# Designing a minibinder for an Hpt domain protein

A lone methionine sits among the leucines, serines and charged side chains of a largely helical site on the target, an Hpt domain-containing protein from Agromyces atrinae. The starting design, a 90-residue minibinder, meets this site mainly with its helices 3 and 4.

Target: MSASTDTLDVQALARLHVDLGCDTRALRRFVDDFVALWPTRKARLVAAVDAHDTDEVTVVLLSIGSTSTMAGAAALAESCDELLREAENLSGTKLVRLAATGDMCCRELRGYVEERYAAAS

Starting binder: MSKEKEKILKKLQDLYDKYFGDDDEDEEVSKEEIKEEIKDLVENTSLKDSKRIARALIDLLDDISEEYGKEFLRIAFQNFLKYAKRLFAR

Modelled complex:
Amino acid sequence: MSASTDTLDVQALARLHVDLGCDTRALRRFVDDFVALWPTRKARLVAAVDAHDTDEVTVVLLSIGSTSTMAGAAALAESCDELLREAENLSGTKLVRLAATGDMCCRELRGYVEERYAAAS
Amino acid sequence: MSKEKEKILKKLQDLYDKYFGDDDEDEEVSKEEIKEEIKDLVENTSLKDSKRIARALIDLLDDISEEYGKEFLRIAFQNFLKYAKRLFAR
Repeated sequence: MSASTDTLDVQALARLHVDLGCDTRALRRFVDDFVALWPTRKARLVAAVDAHDTDEVTVVLLSIGSTSTMAGAAALAESCDELLREAENLSGTKLVRLAATGDMCCRELRGYVEERYAAAS
Repeated sequence: MSKEKEKILKKLQDLYDKYFGDDDEDEEVSKEEIKEEIKDLVENTSLKDSKRIARALIDLLDDISEEYGKEFLRIAFQNFLKYAKRLFAR
């Protein structure tokens, strides 16, 4: 197990796996979809911040945060929680940091799932 | 948690219970029907926190592939409610 304990919540992934009836294919598909959607969610958030659209910022952060919690992207979920508490005062620095955290989470999630939840033989 | 956030989360919890809380296994669940009821909540309120939370749930449901089926839809909906309740309880 090579995943960072600060970046990923592997217990959340294990819980999701159990909730899915221990269906590894379904778990891998969810993580793949989460990783595939991340660039779009990141772009939506950046655009909303640039437009000063606080409603959209909140909506996108809730979407990222809830799915991150489910997928075990703990560092990203924590970053979303912080920004949601301060959504009215969102800074560009915090946005850049969240984007970098999401990129890191997606890389580590893919690696962890490939190693721990490999397709059954 | 503000009273506005409590009210919308209760309404969404009631909606969850309506579609997933019944032991009637014969009833089919349509993602589109659920989304329409959530959209009605958004249309019938001017309160910004209610709109934001409801819109975020609609976005979540839109991102769920039809291939996942009812059980995954239930899990995703339930997770969203848990997340939002925990987030706003602080």

All structures and binding changes here are a model's predictions, not measurements. Each step mutates the parent sequence, the best binder so far.

## 1. Positions 56, 67 and 75

What follows from A to F at position 56, E to K at 67 and I to V at 75? Predicted binding is far weaker. The bulky F56 trades the target's V59 for S63 and S66, K67 gives up a salt bridge to target R29, and V75 loses target L20. No single mutation can be blamed, and the parent stays.

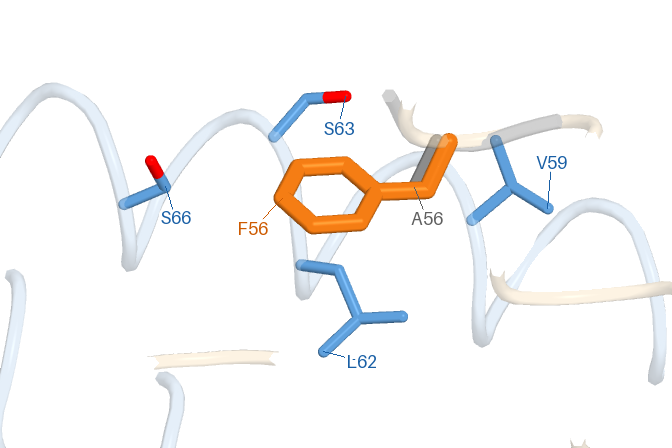
A to F at position 56 beside V59, L62, S63 and S66, with the old side chain gray, the new orange and target residues blue. The close-ups each come from a single predicted structure, whose polar contacts are dashed; the discussion ignores those that don't recur across predictions.

## 2. Position 87

What does L to N at position 87, in helix 4, do? It is predicted to be neutral and is not kept. Asparagine still rests against the target's L84 and replaces packing on D81 with a hydrogen bond, apparently an even trade.

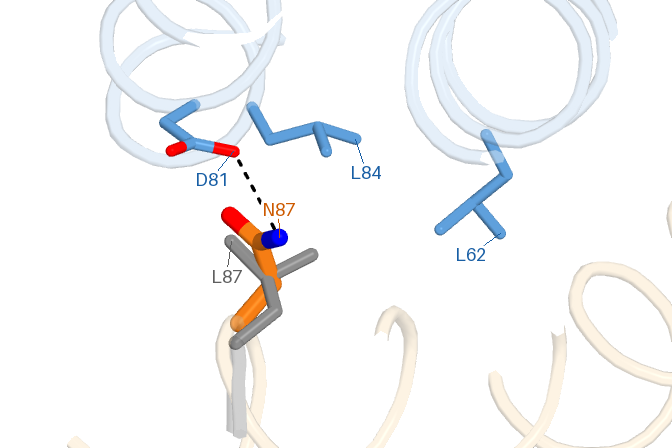
L to N at position 87, with target L62, D81 and L84.

## 3. Position 90

How does R to N at position 90, the binder's last residue, fare? Predicted binding holds level, so arginine stays. Asparagine removes a positive charge near the target's R85 but makes no lasting contact, suggesting that the repulsion costs little.

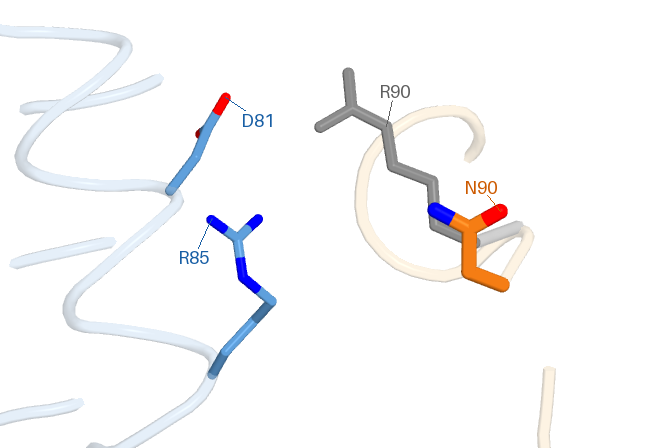
R to N at position 90, with target D81 and R85.

## 4. Position 63

What about D to Y at position 63, in helix 3? The mutation is predicted to be neutral and is dropped. Tyrosine loses the salt bridge to target R41 but adds packing on F30, D33 and T67 and a hydrogen bond to the F34 backbone, which may compensate.

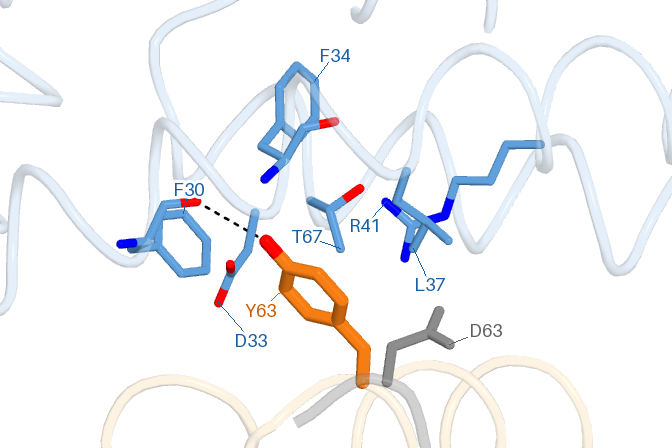
D to Y at position 63, with target F30, D33, F34, L37, R41 and T67.

## 5. Position 48

Does K to H at position 48, in helix 3, matter? Predicted binding is essentially unchanged, and the parent stands. Both side chains only graze the target's D55.

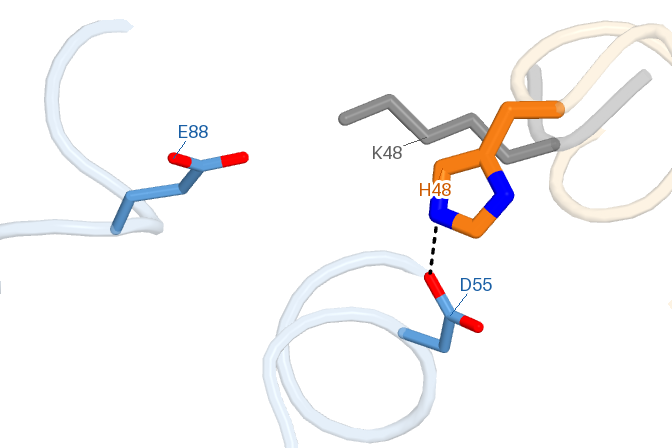
K to H at position 48, with target D55 and E88.

## 6. Position 68

What comes of Y to L at position 68, in the loop before helix 4? It is predicted to be neutral and is set aside. Leucine still lies against target R29 but lacks the hydroxyl for hydrogen bonding to D33 and the R29 backbone, so those bonds seem dispensable.

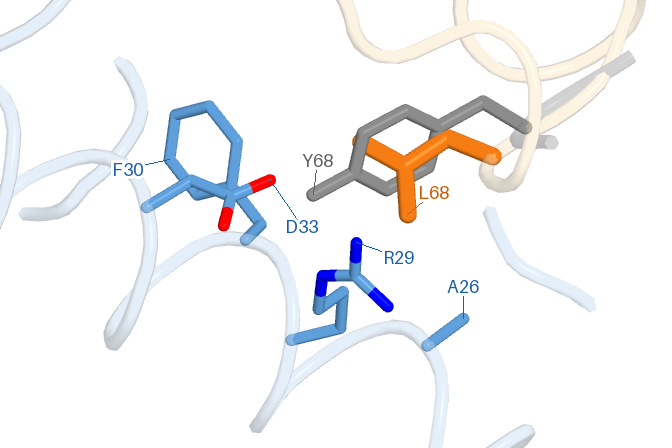
Y to L at position 68, with target A26, R29, F30 and D33.

## 7. Positions 59, 72 and 83

How do D to W at position 59, F to V at 72 and Y to H at 83 combine? They are predicted to be strongly deleterious and are discarded. W59 replaces a salt bridge to target R44 with bulky packing, and the smaller V72 loses target F30 and M70. H83 keeps tyrosine's partners and adds hydrogen bonds. Their separate effects are unknown.

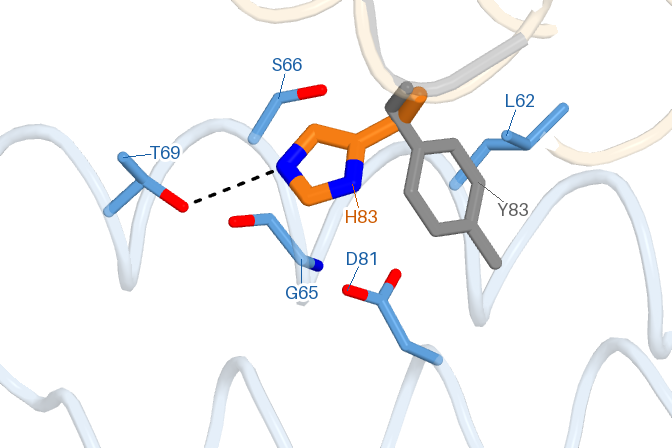
Y to H at position 83, with target G65, S66, T69 and D81, and the old binder overlaid on the new pose.

## 8. Positions 63, 79 and 83

What happens with D to Y at position 63, N to L at 79 and Y to A at 83? Predicted binding is much weaker, so the parent remains. Y63 loses the salt bridge to target R41, while L79 and A83 cannot hydrogen-bond to the target's S66 backbone and D81, respectively. Since Y63 alone is neutral, suspicion falls on the two helix 4 mutations or the combination.

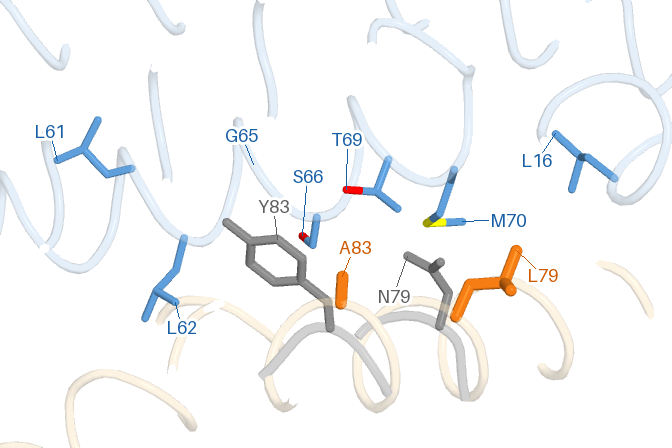
Y to A at position 83 and N to L at 79, with target G65, S66, T69 and M70.

## 9. Positions 72, 75 and 87

Where do F to E at position 72, I to V at 75 and L to V at 87 lead? The set is predicted to be neutral and is not adopted. E72 loses target F30 and M70, V75 keeps D19 and L20, and V87 retains only L84. The ring at 72 appears replaceable, although opposing effects could cancel.

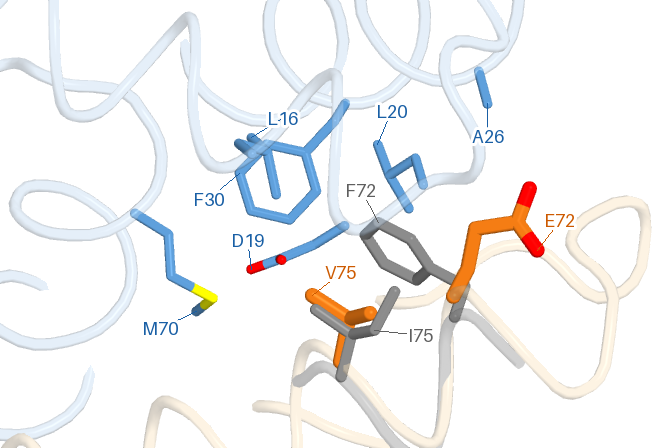
I to V at position 75 and F to E at 72, with target D19, L20, F30 and M70.

## 10. Position 52

What is the effect of R to F at position 52, in helix 3? Predicted binding is weaker, and arginine stays. Phenylalanine packs against the target's T58 and L62 but cannot pair with its acidic D55. The lost salt bridge probably outweighs the new hydrophobic contact.

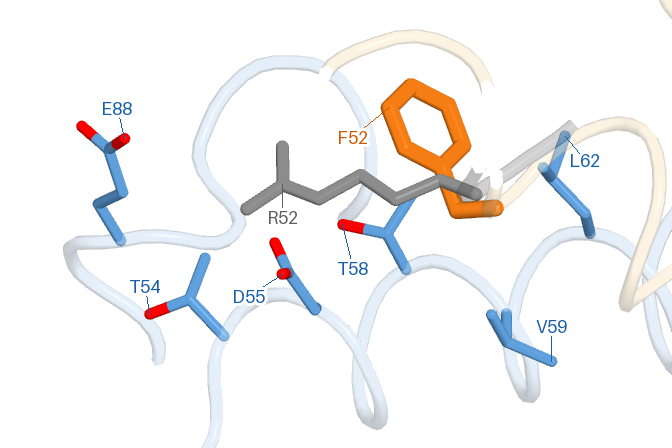
R to F at position 52, with target D55, T58 and L62.

## 11. Position 55

How does R to K at position 55, in helix 3, compare? It is predicted to be neutral and is not retained. Lysine keeps the positive charge and the contact with target V59 but loses the salt bridge to E56, which therefore seems optional.

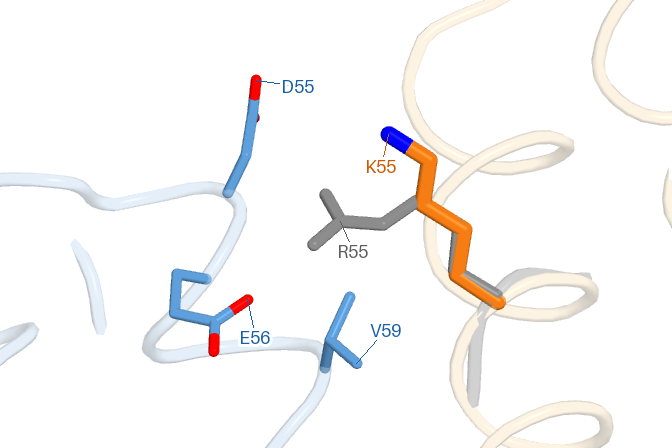
R to K at position 55, with target D55, E56 and V59.

## 12. Positions 61, 65 and 71

What results from L to A at position 61, S to E at 65 and E to R at 71? The set is predicted to be beneficial, and all three enter the parent sequence. In helix 4, glutamate only brushes the target's acidic D19, whereas R71 lies against L20 and hydrogen-bonds to its backbone. Positions 61 and 65 make no lasting target contact, so R71 is a plausible source of the gain, though it is not isolated.

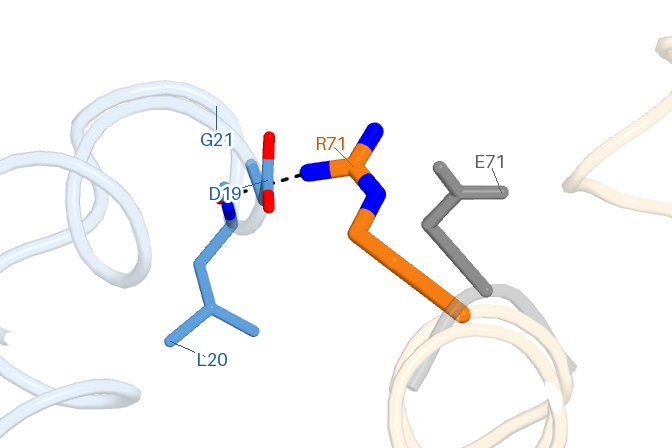
E to R at position 71, with target D19, L20 and G21.

## 13. Position 55

What does R to E at position 55 bring? Predicted binding is weaker, so the parent stands. Contact with target V59 persists, but a negative charge now faces its E56. Because lysine loses the salt bridge harmlessly, repulsion is the likelier cause.

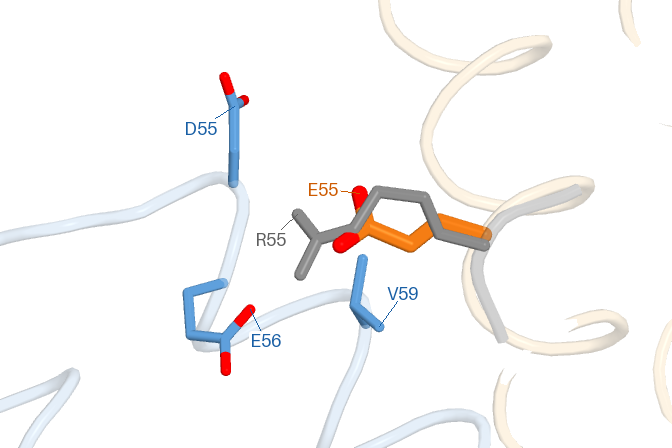
R to E at position 55, with target D55, E56 and V59.

## 14. Positions 60, 80 and 87

How do L to Q at position 60, F to M at 80 and L to F at 87 fare? Together they are predicted to be neutral, and none is kept. Q60 gains a hydrogen bond to target S66, M80 remains peripheral, and F87 trades target D81 for T58 and L62. New contacts need not strengthen predicted binding.

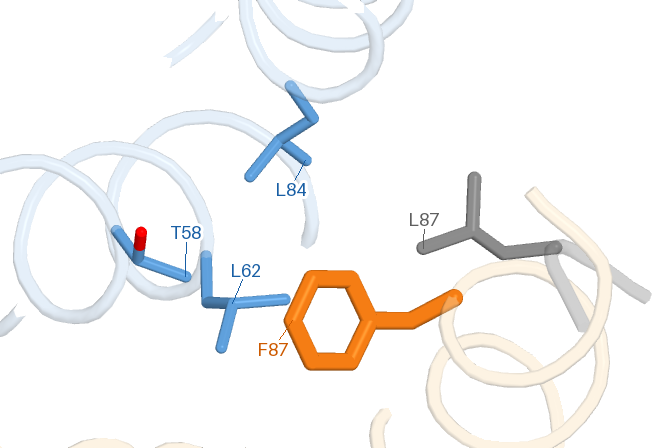
L to F at position 87, with target T58, L62 and L84, and the old binder overlaid on the new pose.

## 15. Position 71

What follows from R to Y at position 71? It is predicted to be strongly deleterious, and arginine stays. Tyrosine only skims target D19, losing both the packing and the backbone hydrogen bond at L20, and the binder's I75 loses L20 too. Arginine's long, flexible hydrogen-bond donor seems to suit this spot.

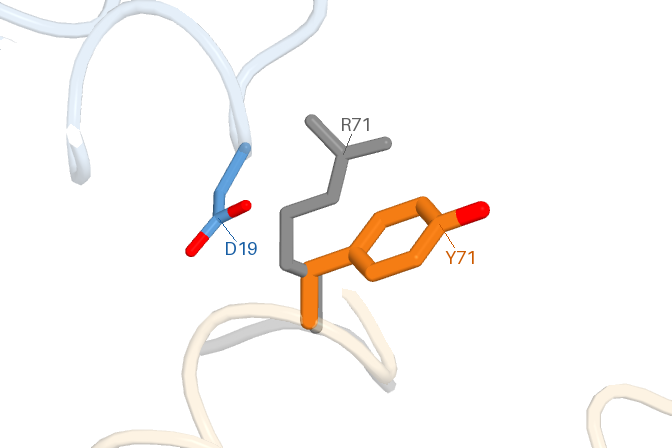
R to Y at position 71, with target D19, and the old binder overlaid on the new pose.

## 16. Position 75

What does I to V at position 75 do alone? Predicted binding is stronger, and valine joins the parent sequence. The shorter side chain keeps target D19 and L20, so its own contacts do not explain the gain. Helix 4 may settle differently, as the binder's R71 now reaches target G21 and its F80 meets S66.

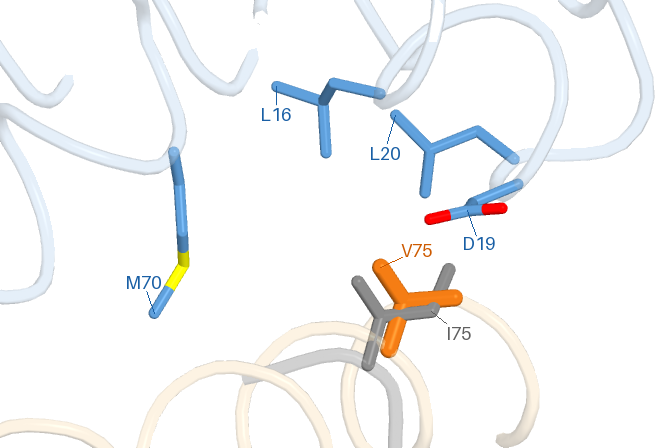
I to V at position 75, with target L16, D19, L20 and M70.

## 17. Positions 13, 80 and 81

What comes of Q to E at position 13, F to D at 80 and L to V at 81? Predicted binding is far weaker, and the parent remains. D80 swaps packing on target S66 for a hydrogen bond, while positions 13 and 81 stay off the interface. The binder's R71 loses target L20 and G21, hinting at a shift of helix 4 that cannot be assigned to one mutation.

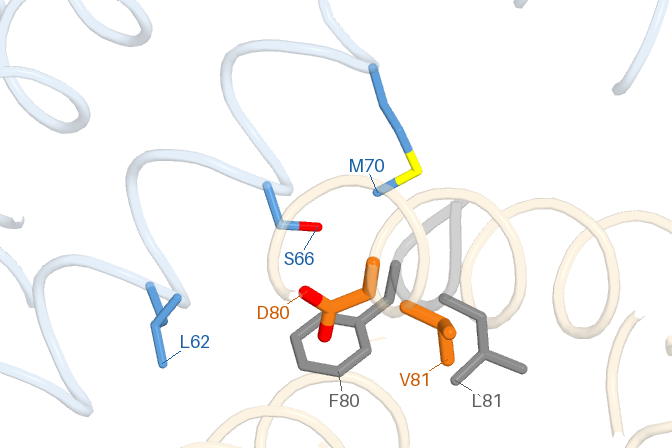
F to D at position 80 and L to V at 81, with target L62, S66 and M70.

## What this target wants

The best design comes from step 16, carries A61, E65, R71 and V75, and has a confidently predicted interface.

Final binder: MSKEKEKILKKLQDLYDKYFGDDDEDEEVSKEEIKEEIKDLVENTSLKDSKRIARALIDLADDIEEEYGKRFLRVAFQNFLKYAKRLFAR

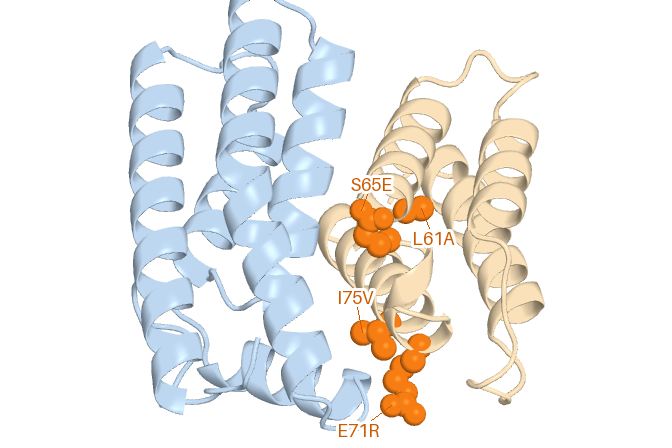
The final complex, with the target pale blue, the binder pale orange and side chains that differ from the start as orange spheres.

In the binder's helix 4, the predictions favor arginine over tyrosine at 71, gripping the target's L20 and its backbone, and valine over isoleucine at 75. In helix 3, they favor positive side chains at 52 and 55, facing the target's D55 and E56; avoid phenylalanine at 52 and a negative charge at 55.

The binder's A56, D59, N79, F80 and Y83 line the target from R44 through L62 and M70 to D81. Bulky rings at 56 or 59, leucine at 79, aspartate at 80 and replacements of Y83 appear only in combinations predicted to be deleterious, so these positions call for caution, though none is tested alone. Binder positions 48, 63, 68, 87 and 90 look more tolerant.